Interviewer: What surface does this nanobody cover?

Designer: A mostly helical face of a DUF2624 domain-containing protein from Lentibacillus, mixing hydrophobic and charged side chains. All structures and outcomes here come from comparing computed models, not from measurement.

Interviewer: The target sequence is: MNDILKTIMMGKLKSLSEKELMGYARQYGFNLTQQEAQDMIAYIKQNQVDPFSEQGRTILFNDLASITDRQTAQKAERLFREIIKTYGIDHMF

The starting nanobody, numbered sequentially, is: EVQLVESGGGLVQPGGSLRLSCAASGRSFPFAIMGWYRQAPGKGRELVAGIDTDSNITGYADSVKGRFTISRDNAKNTLYLQMNSLRPEDTAVYYCAFSAVPRVGGRIRGFEYWGQGTLVTVSS

Here is the predicted structure of the unmutated complex.
């Protein structure tokens, strides 16, 4: 597992602003409301998220579905899986 | 679509310094990370330093922390690696890499581009 890439990605996730999240949502075709973005950021800051394990992703994306909807969470999960794959973090799955 | 050209490698004594440069050309992408990898003779390629192009958050391998510094000049679209306190075990071909995960035509696809590499030799 590449700790450098995990460190960068976790740092990015924990420092994510509402404006940045809305920008990524537009780029990737998500229909997030401002309130949903605020709630997602609050969730990430209030919880120990582990997007690099299957169990951690299951918890994370189920909770994100409660904040938004199932379709949005599934799209987010597909994006994150492609990110993990591209940066070589996904060889344990 | 993205071209990467490394420079700055060479022969240096232990304890010396070198600065590697990587000139990048082409379009920008979201979730883009640039990094320096190295490959010593008979070894696999390892990531030594990375930087997120959106946030400039950096990360380093333990073997180089405190000695190497990764940075970007956004205006010149150039990635740097300042290598200080060089050791013989730092001898390797150093590669600049650009990775991104764009959305193209409704599909999310990762890409990875590599430079040709620049040789760093640390020898007394």
């Amino acid at each position: 597992m590449n700790d450098i890439l995990k460190t960068i990605m976790m740092g990015k996730l924990k420092s994510l602003s509402e404006k940045e999240l809305m920008g990524y949502a537009r780029q990737y075709g998500f229909n997030l409301t401002q309130q949903e973005a605020q709630d997602m950021i609050a969730y990430i800051k209030q919880n120990q998220v582990d997007p690099f394990s299957e169990q951690g992703r299951t918890i994370l994306f189920n909770d994100l579905a409660s904040i938004t909807d199932r379709q949005t969470a599934q799209k987010a999960e597909r994006l994150f899986r492609e990110i993990i794959k591209t940066y070589g973090i996904d060889h344990m799955f | 679509e993205v071209q990467l050209v490394e420079s700055g490698g060479g022969l240096v004594q232990p304890g010396g310094s070198l600065r590697l440069s990587c000139a990048a050309s082409g379009r920008s992408f979201p979730f883009a990370i640039m990094g320096w990898y190295r490959q010593a003779p008979g070894k696999g390629r390892e990531l030594v330093a990375g930087i997120d192009t959106d946030s400039n958050i950096t990360g380093y391998a333990d073997s180089v922390k405190g000695r190497f510094t990764i940075s970007r000049d956004n205006a010149k679209n150039t990635l740097y690696l300042q290598m200080n306190s060089l050791r013989p075990e730092d001898t390797a071909v150093y590669y600049c890499a650009f990775s991104a995960v764009p959305r193209v035509g409704g599909r999310i696809r990762g890409f990875e581009y590599w430079g040709q590499g620049t040789l760093v030799t640390v020898s007394s």

What does I108W in CDR3 do?

Designer: It is computed to be neutral, so the start remains the current lead. Ile108 lies against the target's Tyr28, Leu79 and Glu82. Tryptophan gives up Glu82, reaches Phe30, Lys75 and Arg78, and hydrogen-bonds to Tyr28's backbone, without net benefit.

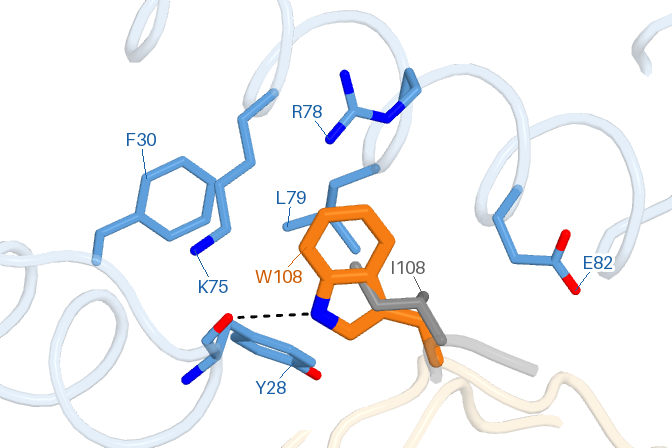
I108W beside target Tyr28, Phe30 and Leu79, with the old side chain gray, the new orange and target residues blue. Here and below, any dashes link polar atoms that lie close in one sampled model; the text counts only contacts that most of the models share.

Interviewer: And P30A/A100K/I108L?

Designer: That candidate is computed to be strongly unfavorable and is dropped. CDR1's Pro30 normally rests on the target's Gln27 and Tyr28, while CDR3's Ala100 grazes Thr86 and Tyr87. No reliable pose emerges, leaving the cause open.

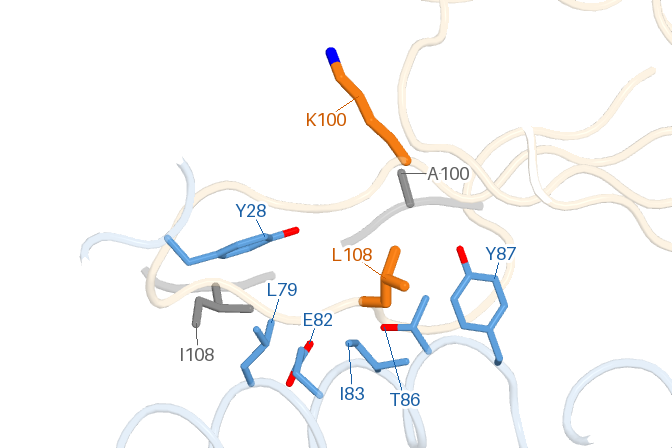
I108L and A100K overlaid on the earlier pose, near target Tyr28, Leu79 and Tyr87.

Interviewer: What about S99T in CDR3?

Designer: The computed effect is negligible, and the current lead stands. Like serine, threonine sits against the target's Tyr87 and keeps a backbone hydrogen bond to it.

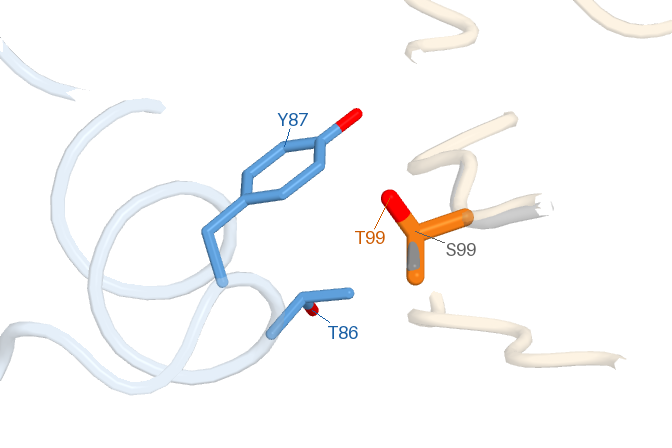
S99T beside target Thr86 and Tyr87.

Interviewer: How does D52E/I108W fare?

Designer: It is computed to be favorable and becomes the current lead. In CDR2, Glu52 keeps aspartate's salt bridge to the target's Lys12, and its longer chain also meets Ile8, although binder Asp54 loses its own bridge to Lys12. Trp108 again bonds to the target's Tyr28 backbone. Since tryptophan alone is neutral, I infer that Glu52 helps, by itself or through the pairing.

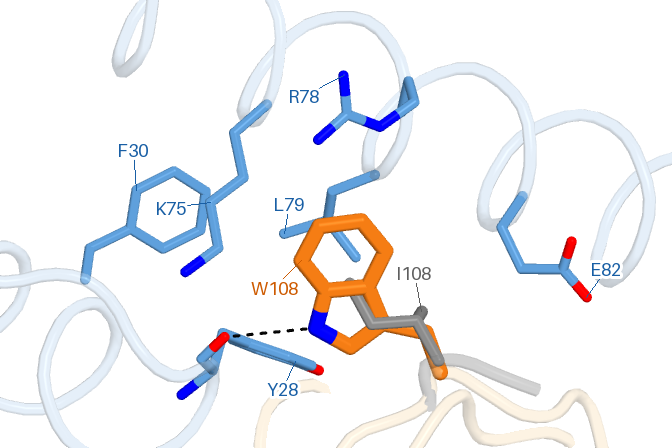
I108W among target Tyr28, Phe30, Lys75, Arg78 and Leu79.

Interviewer: Suppose we make S55E/A100Y/E112K?

Designer: The set is computed to be very unfavorable and is discarded. CDR2's Ser55 only skims the target's Lys12, and CDR3's Ala100 and Glu112 skim Thr86. Bulk or altered charge could be disruptive, but there is no dependable pose to inspect.

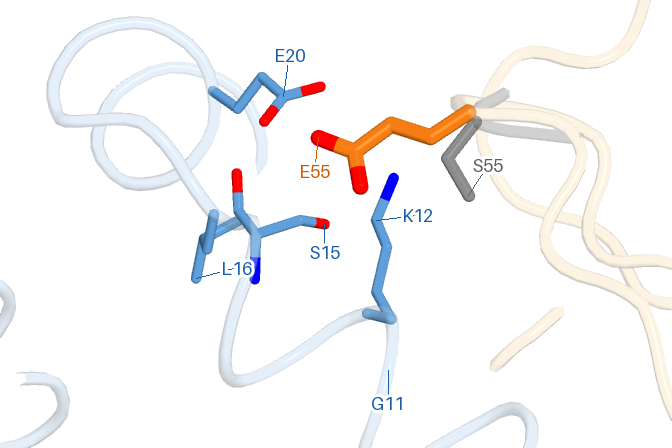
S55E overlaid on the earlier pose, near target Lys12, Ser15 and Glu20.

Interviewer: And V101I in CDR3?

Designer: It is computed to be neutral and is not kept. Val101 contacts the target's Glu82, Ile83 and Thr86, with a backbone hydrogen bond to Tyr28. Isoleucine preserves these and adds Tyr87.

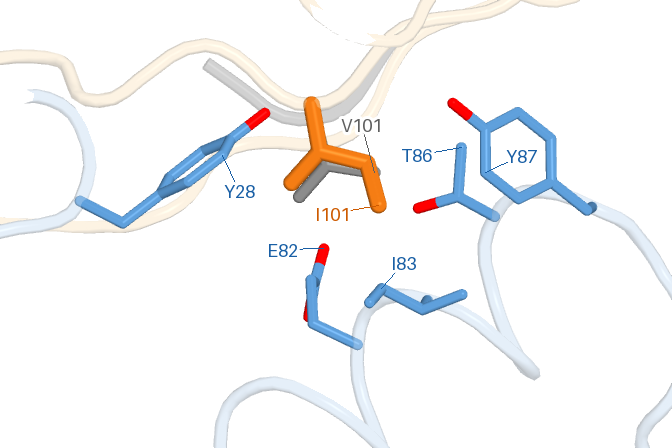
V101I near target Ile83, Thr86 and Tyr87.

Interviewer: What happens with A32G in CDR1?

Designer: This mutation is computed to be highly unfavorable, so alanine stays. Ala32 hardly meets the target's Tyr87, yet with glycine the pose becomes uncertain. Contacts don't explain this; perhaps alanine steadies the loop between binder Phe31 and Ile33.

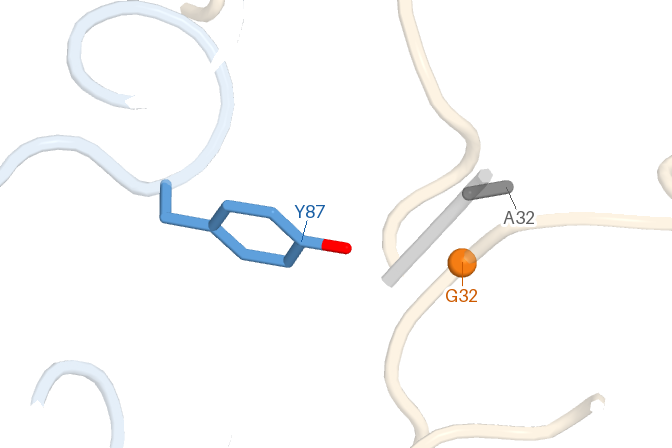
A32G beside target Tyr87.

Interviewer: How about S55R/T58S in CDR2?

Designer: Together they are computed to be strongly unfavorable and are set aside. Arg55 hydrogen-bonds to the target's Ser15 but brings positive charge near Lys12. Position 58 remains marginal, near Ile8. The pose shifts and CDR1 loses some packing. Repulsion is plausible, though neither mutation is isolated.

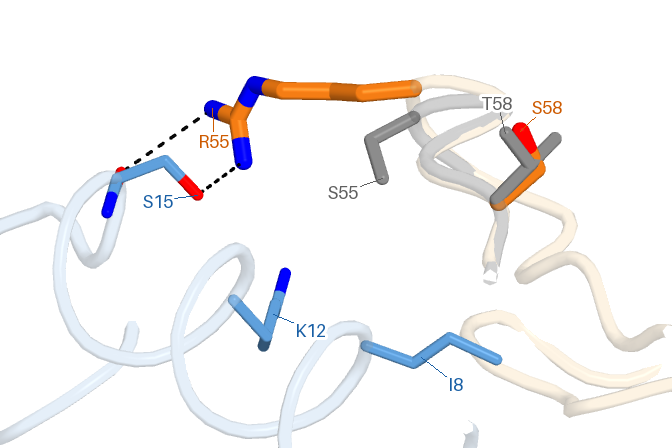
S55R and T58S near target Ile8, Lys12 and Ser15, with the old binder overlaid on the new pose.

Interviewer: And A32L/S55T/G110R?

Designer: The result is computed to be severely unfavorable, leaving the current lead unchanged. The original residues touch the target only lightly, CDR3's Gly110 at Glu82 and Thr86. Larger ones may not fit, but without a trustworthy pose that is conjecture.

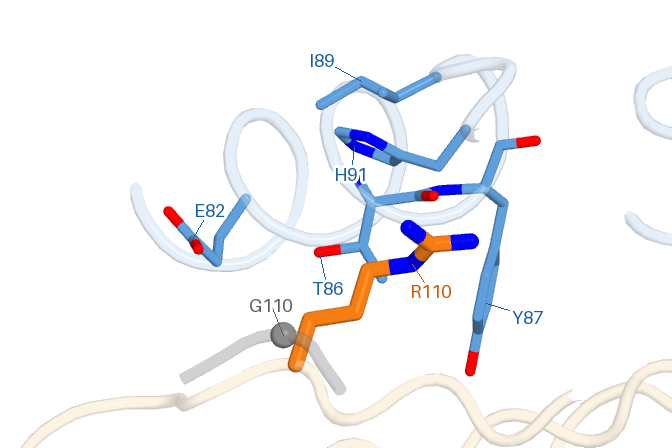
G110R overlaid on the earlier pose, near target Glu82, Thr86 and Tyr87.

Interviewer: What does S55D do?

Designer: It is computed to be neutral, and serine is retained. Aspartate forms a salt bridge with the target's Lys12 but also approaches the negative Glu20, so attraction and repulsion may cancel.

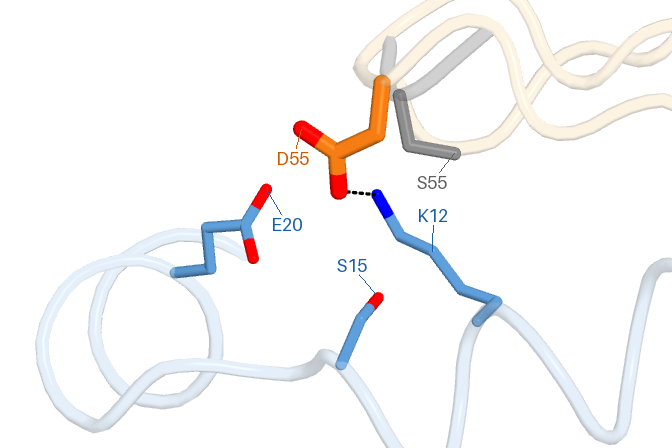
S55D near target Lys12, Ser15 and Glu20.

Interviewer: And P30G?

Designer: That is computed to be favorable, giving a new current lead. Proline's packing against the target's Tyr24, Gln27 and Tyr28 gives way to a backbone hydrogen bond with Gln27. Binder Phe31 switches its backbone bond from Tyr87 to Tyr28, and binder Ile33 gains Ile8 and Met9. Glycine's flexibility probably lets CDR1 settle differently.

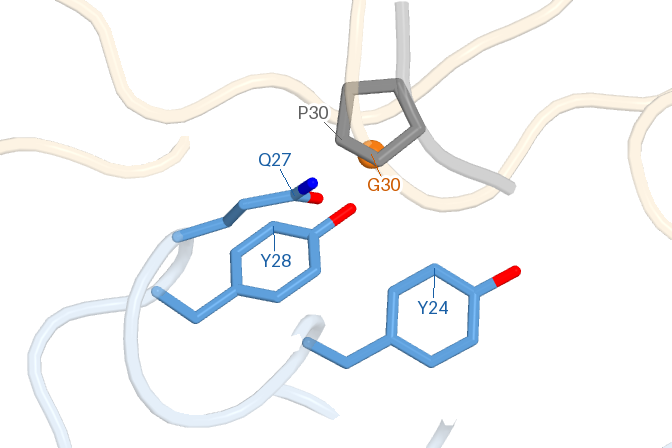
P30G beside target Tyr24, Gln27 and Tyr28.

Interviewer: What does V101I do in this background?

Designer: It is computed to make little difference, so valine stays. Isoleucine trades the target's Glu82 for Tyr87, and binder Gly110 loses its backbone bond to Glu82.

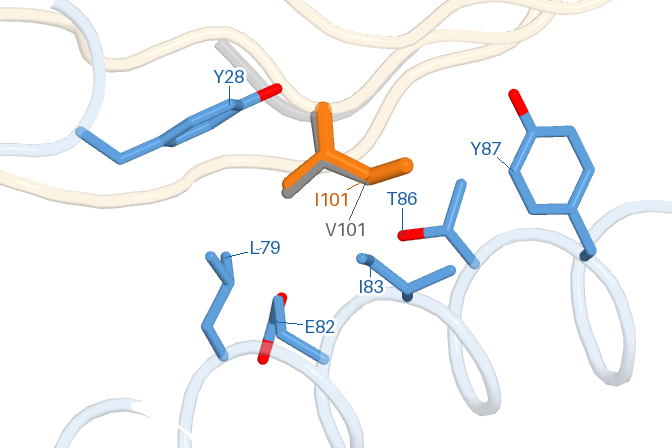
V101I near target Glu82, Ile83 and Tyr87.

Interviewer: And S99G?

Designer: Glycine here is computed to be strongly unfavorable and is rejected. Both the packing and the backbone hydrogen bond to the target's Tyr87 disappear. Since threonine keeps them and is tolerated, a small side chain seems to hold this backbone in place.

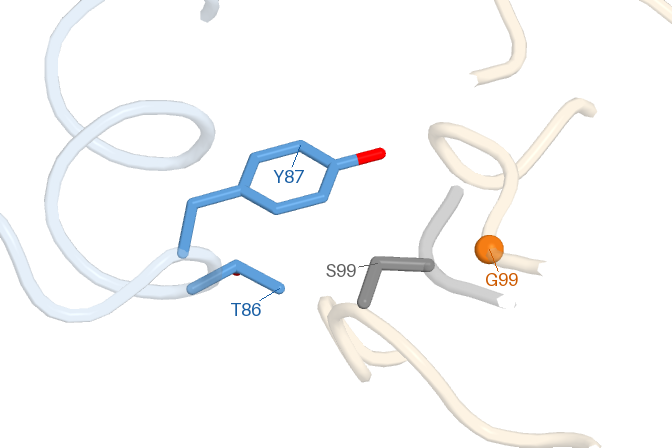
S99G beside target Thr86 and Tyr87.

Interviewer: How does G30V/E52M/S99L compare?

Designer: It is computed to be unfavorable and is not carried forward. Val30 packs against the target's Tyr24 and Gln27 but loses the backbone bond. Met52 still covers Ile8 and Lys12 but cannot form a salt bridge. Leu99 touches Tyr87 without bonding to it. Any of these polar losses could matter.

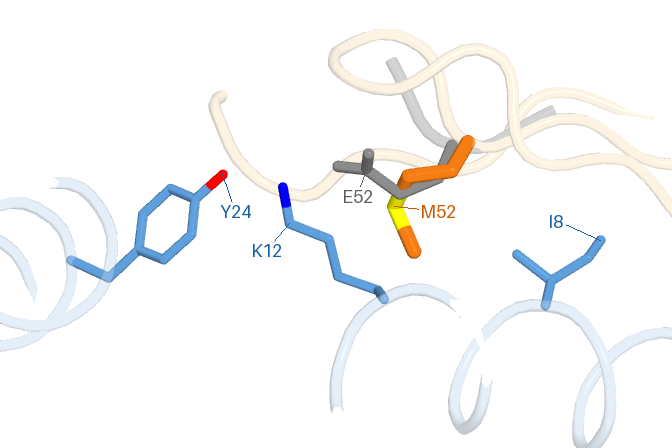
E52M near target Ile8, Lys12 and Tyr24.

Interviewer: What about T53V/P102G/W108Y?

Designer: The combination is computed to be favorable and takes over as the current lead. Tyr108 keeps the hydrogen bond to the target's Tyr28 backbone, releases Phe30 and picks up Glu82. CDR2's position 53 has no lasting target contact before or after, and CDR3's position 102 just brushes Tyr28. The smaller ring may fit better, or the loops may relax; the credit can't be divided.

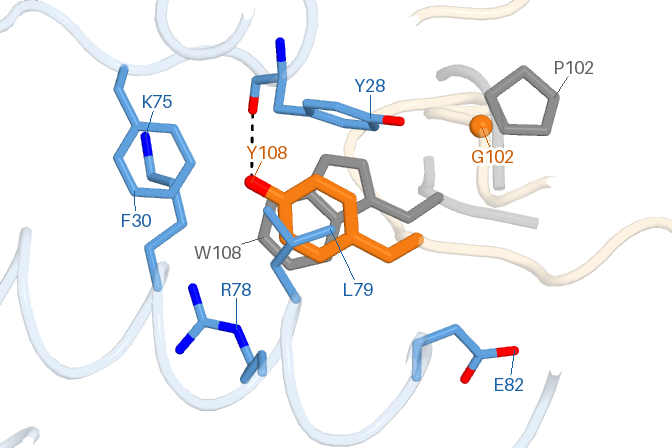
W108Y and P102G near target Tyr28, Phe30, Leu79 and Glu82.

Interviewer: And E52S/R103L/Y108R?

Designer: That candidate is computed to be very unfavorable and is dropped. Ser52 loses the salt bridge to the target's Lys12 and scarcely reaches Ile8. In CDR3, Leu103 removes arginine's like-charge approach to Lys75 but also its packing on Tyr28 and Gly29. Arg108 retains only packing against Tyr28, perhaps ill-suited to the positive Lys75 and Arg78. These losses come together, so none can be singled out.

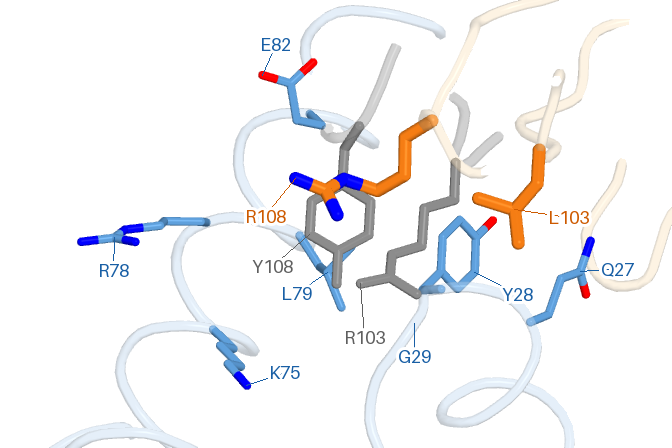
Y108R and R103L near target Tyr28, Lys75 and Arg78.

Interviewer: And V101I on the current lead?

Designer: Again it is computed to be neutral and is left out. Isoleucine adds packing against the target's Tyr28 and Tyr87, while binder Arg103 loses Gly29. The extra carbon seems merely tolerated.

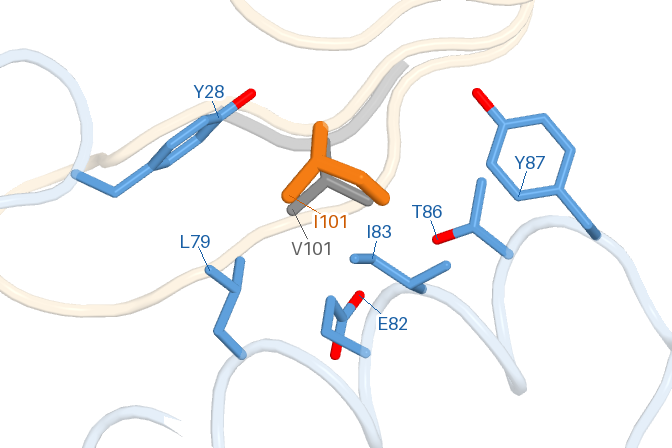
V101I near target Tyr28, Ile83 and Tyr87.

Interviewer: Which design is best overall?

Designer: The one carrying P30G/D52E/T53V/P102G/I108Y. It is computed to be far more favorable than the start, with a confidently predicted interface, though real binding is unknown.

Its sequence is: EVQLVESGGGLVQPGGSLRLSCAASGRSFGFAIMGWYRQAPGKGRELVAGIEVDSNITGYADSVKGRFTISRDNAKNTLYLQMNSLRPEDTAVYYCAFSAVGRVGGRYRGFEYWGQGTLVTVSS

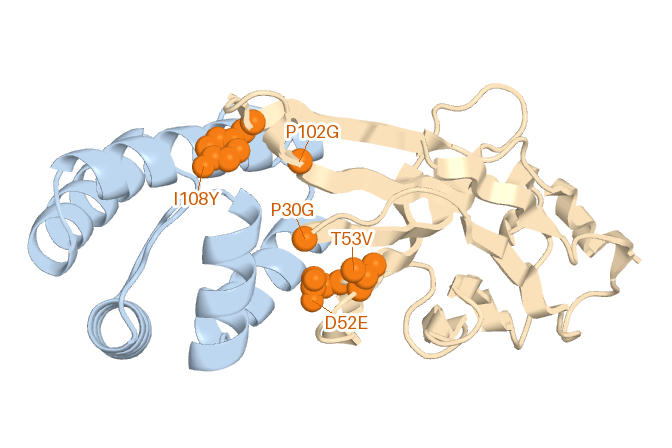
The final complex, with the target pale blue, the binder pale orange and side chains differing from the start as orange spheres.

Interviewer: What does this target want from a binder?

Designer: The predictions favor hydrophobic cover of the target's Ile4, Leu5, Ile8, Met9 and Tyr87, shared among binder Phe31, Ile33, Ile57 and framework Leu47. They favor glutamate at binder position 52, pairing with the target's Lys12, and glycine at 30. In CDR3 they favor serine or threonine at 99, bonding through its backbone to the target's Tyr87, valine or isoleucine at 101, and tyrosine at 108 in the company of Val53 and Gly102.

They argue against glycine at binder positions 32 and 99. Less certainly, because those mutations come in groups, they discourage losing the acid at 52, placing arginine at 55 or 108, and enlarging 32, 100 or 110. Extra contacts alone often bring no predicted gain.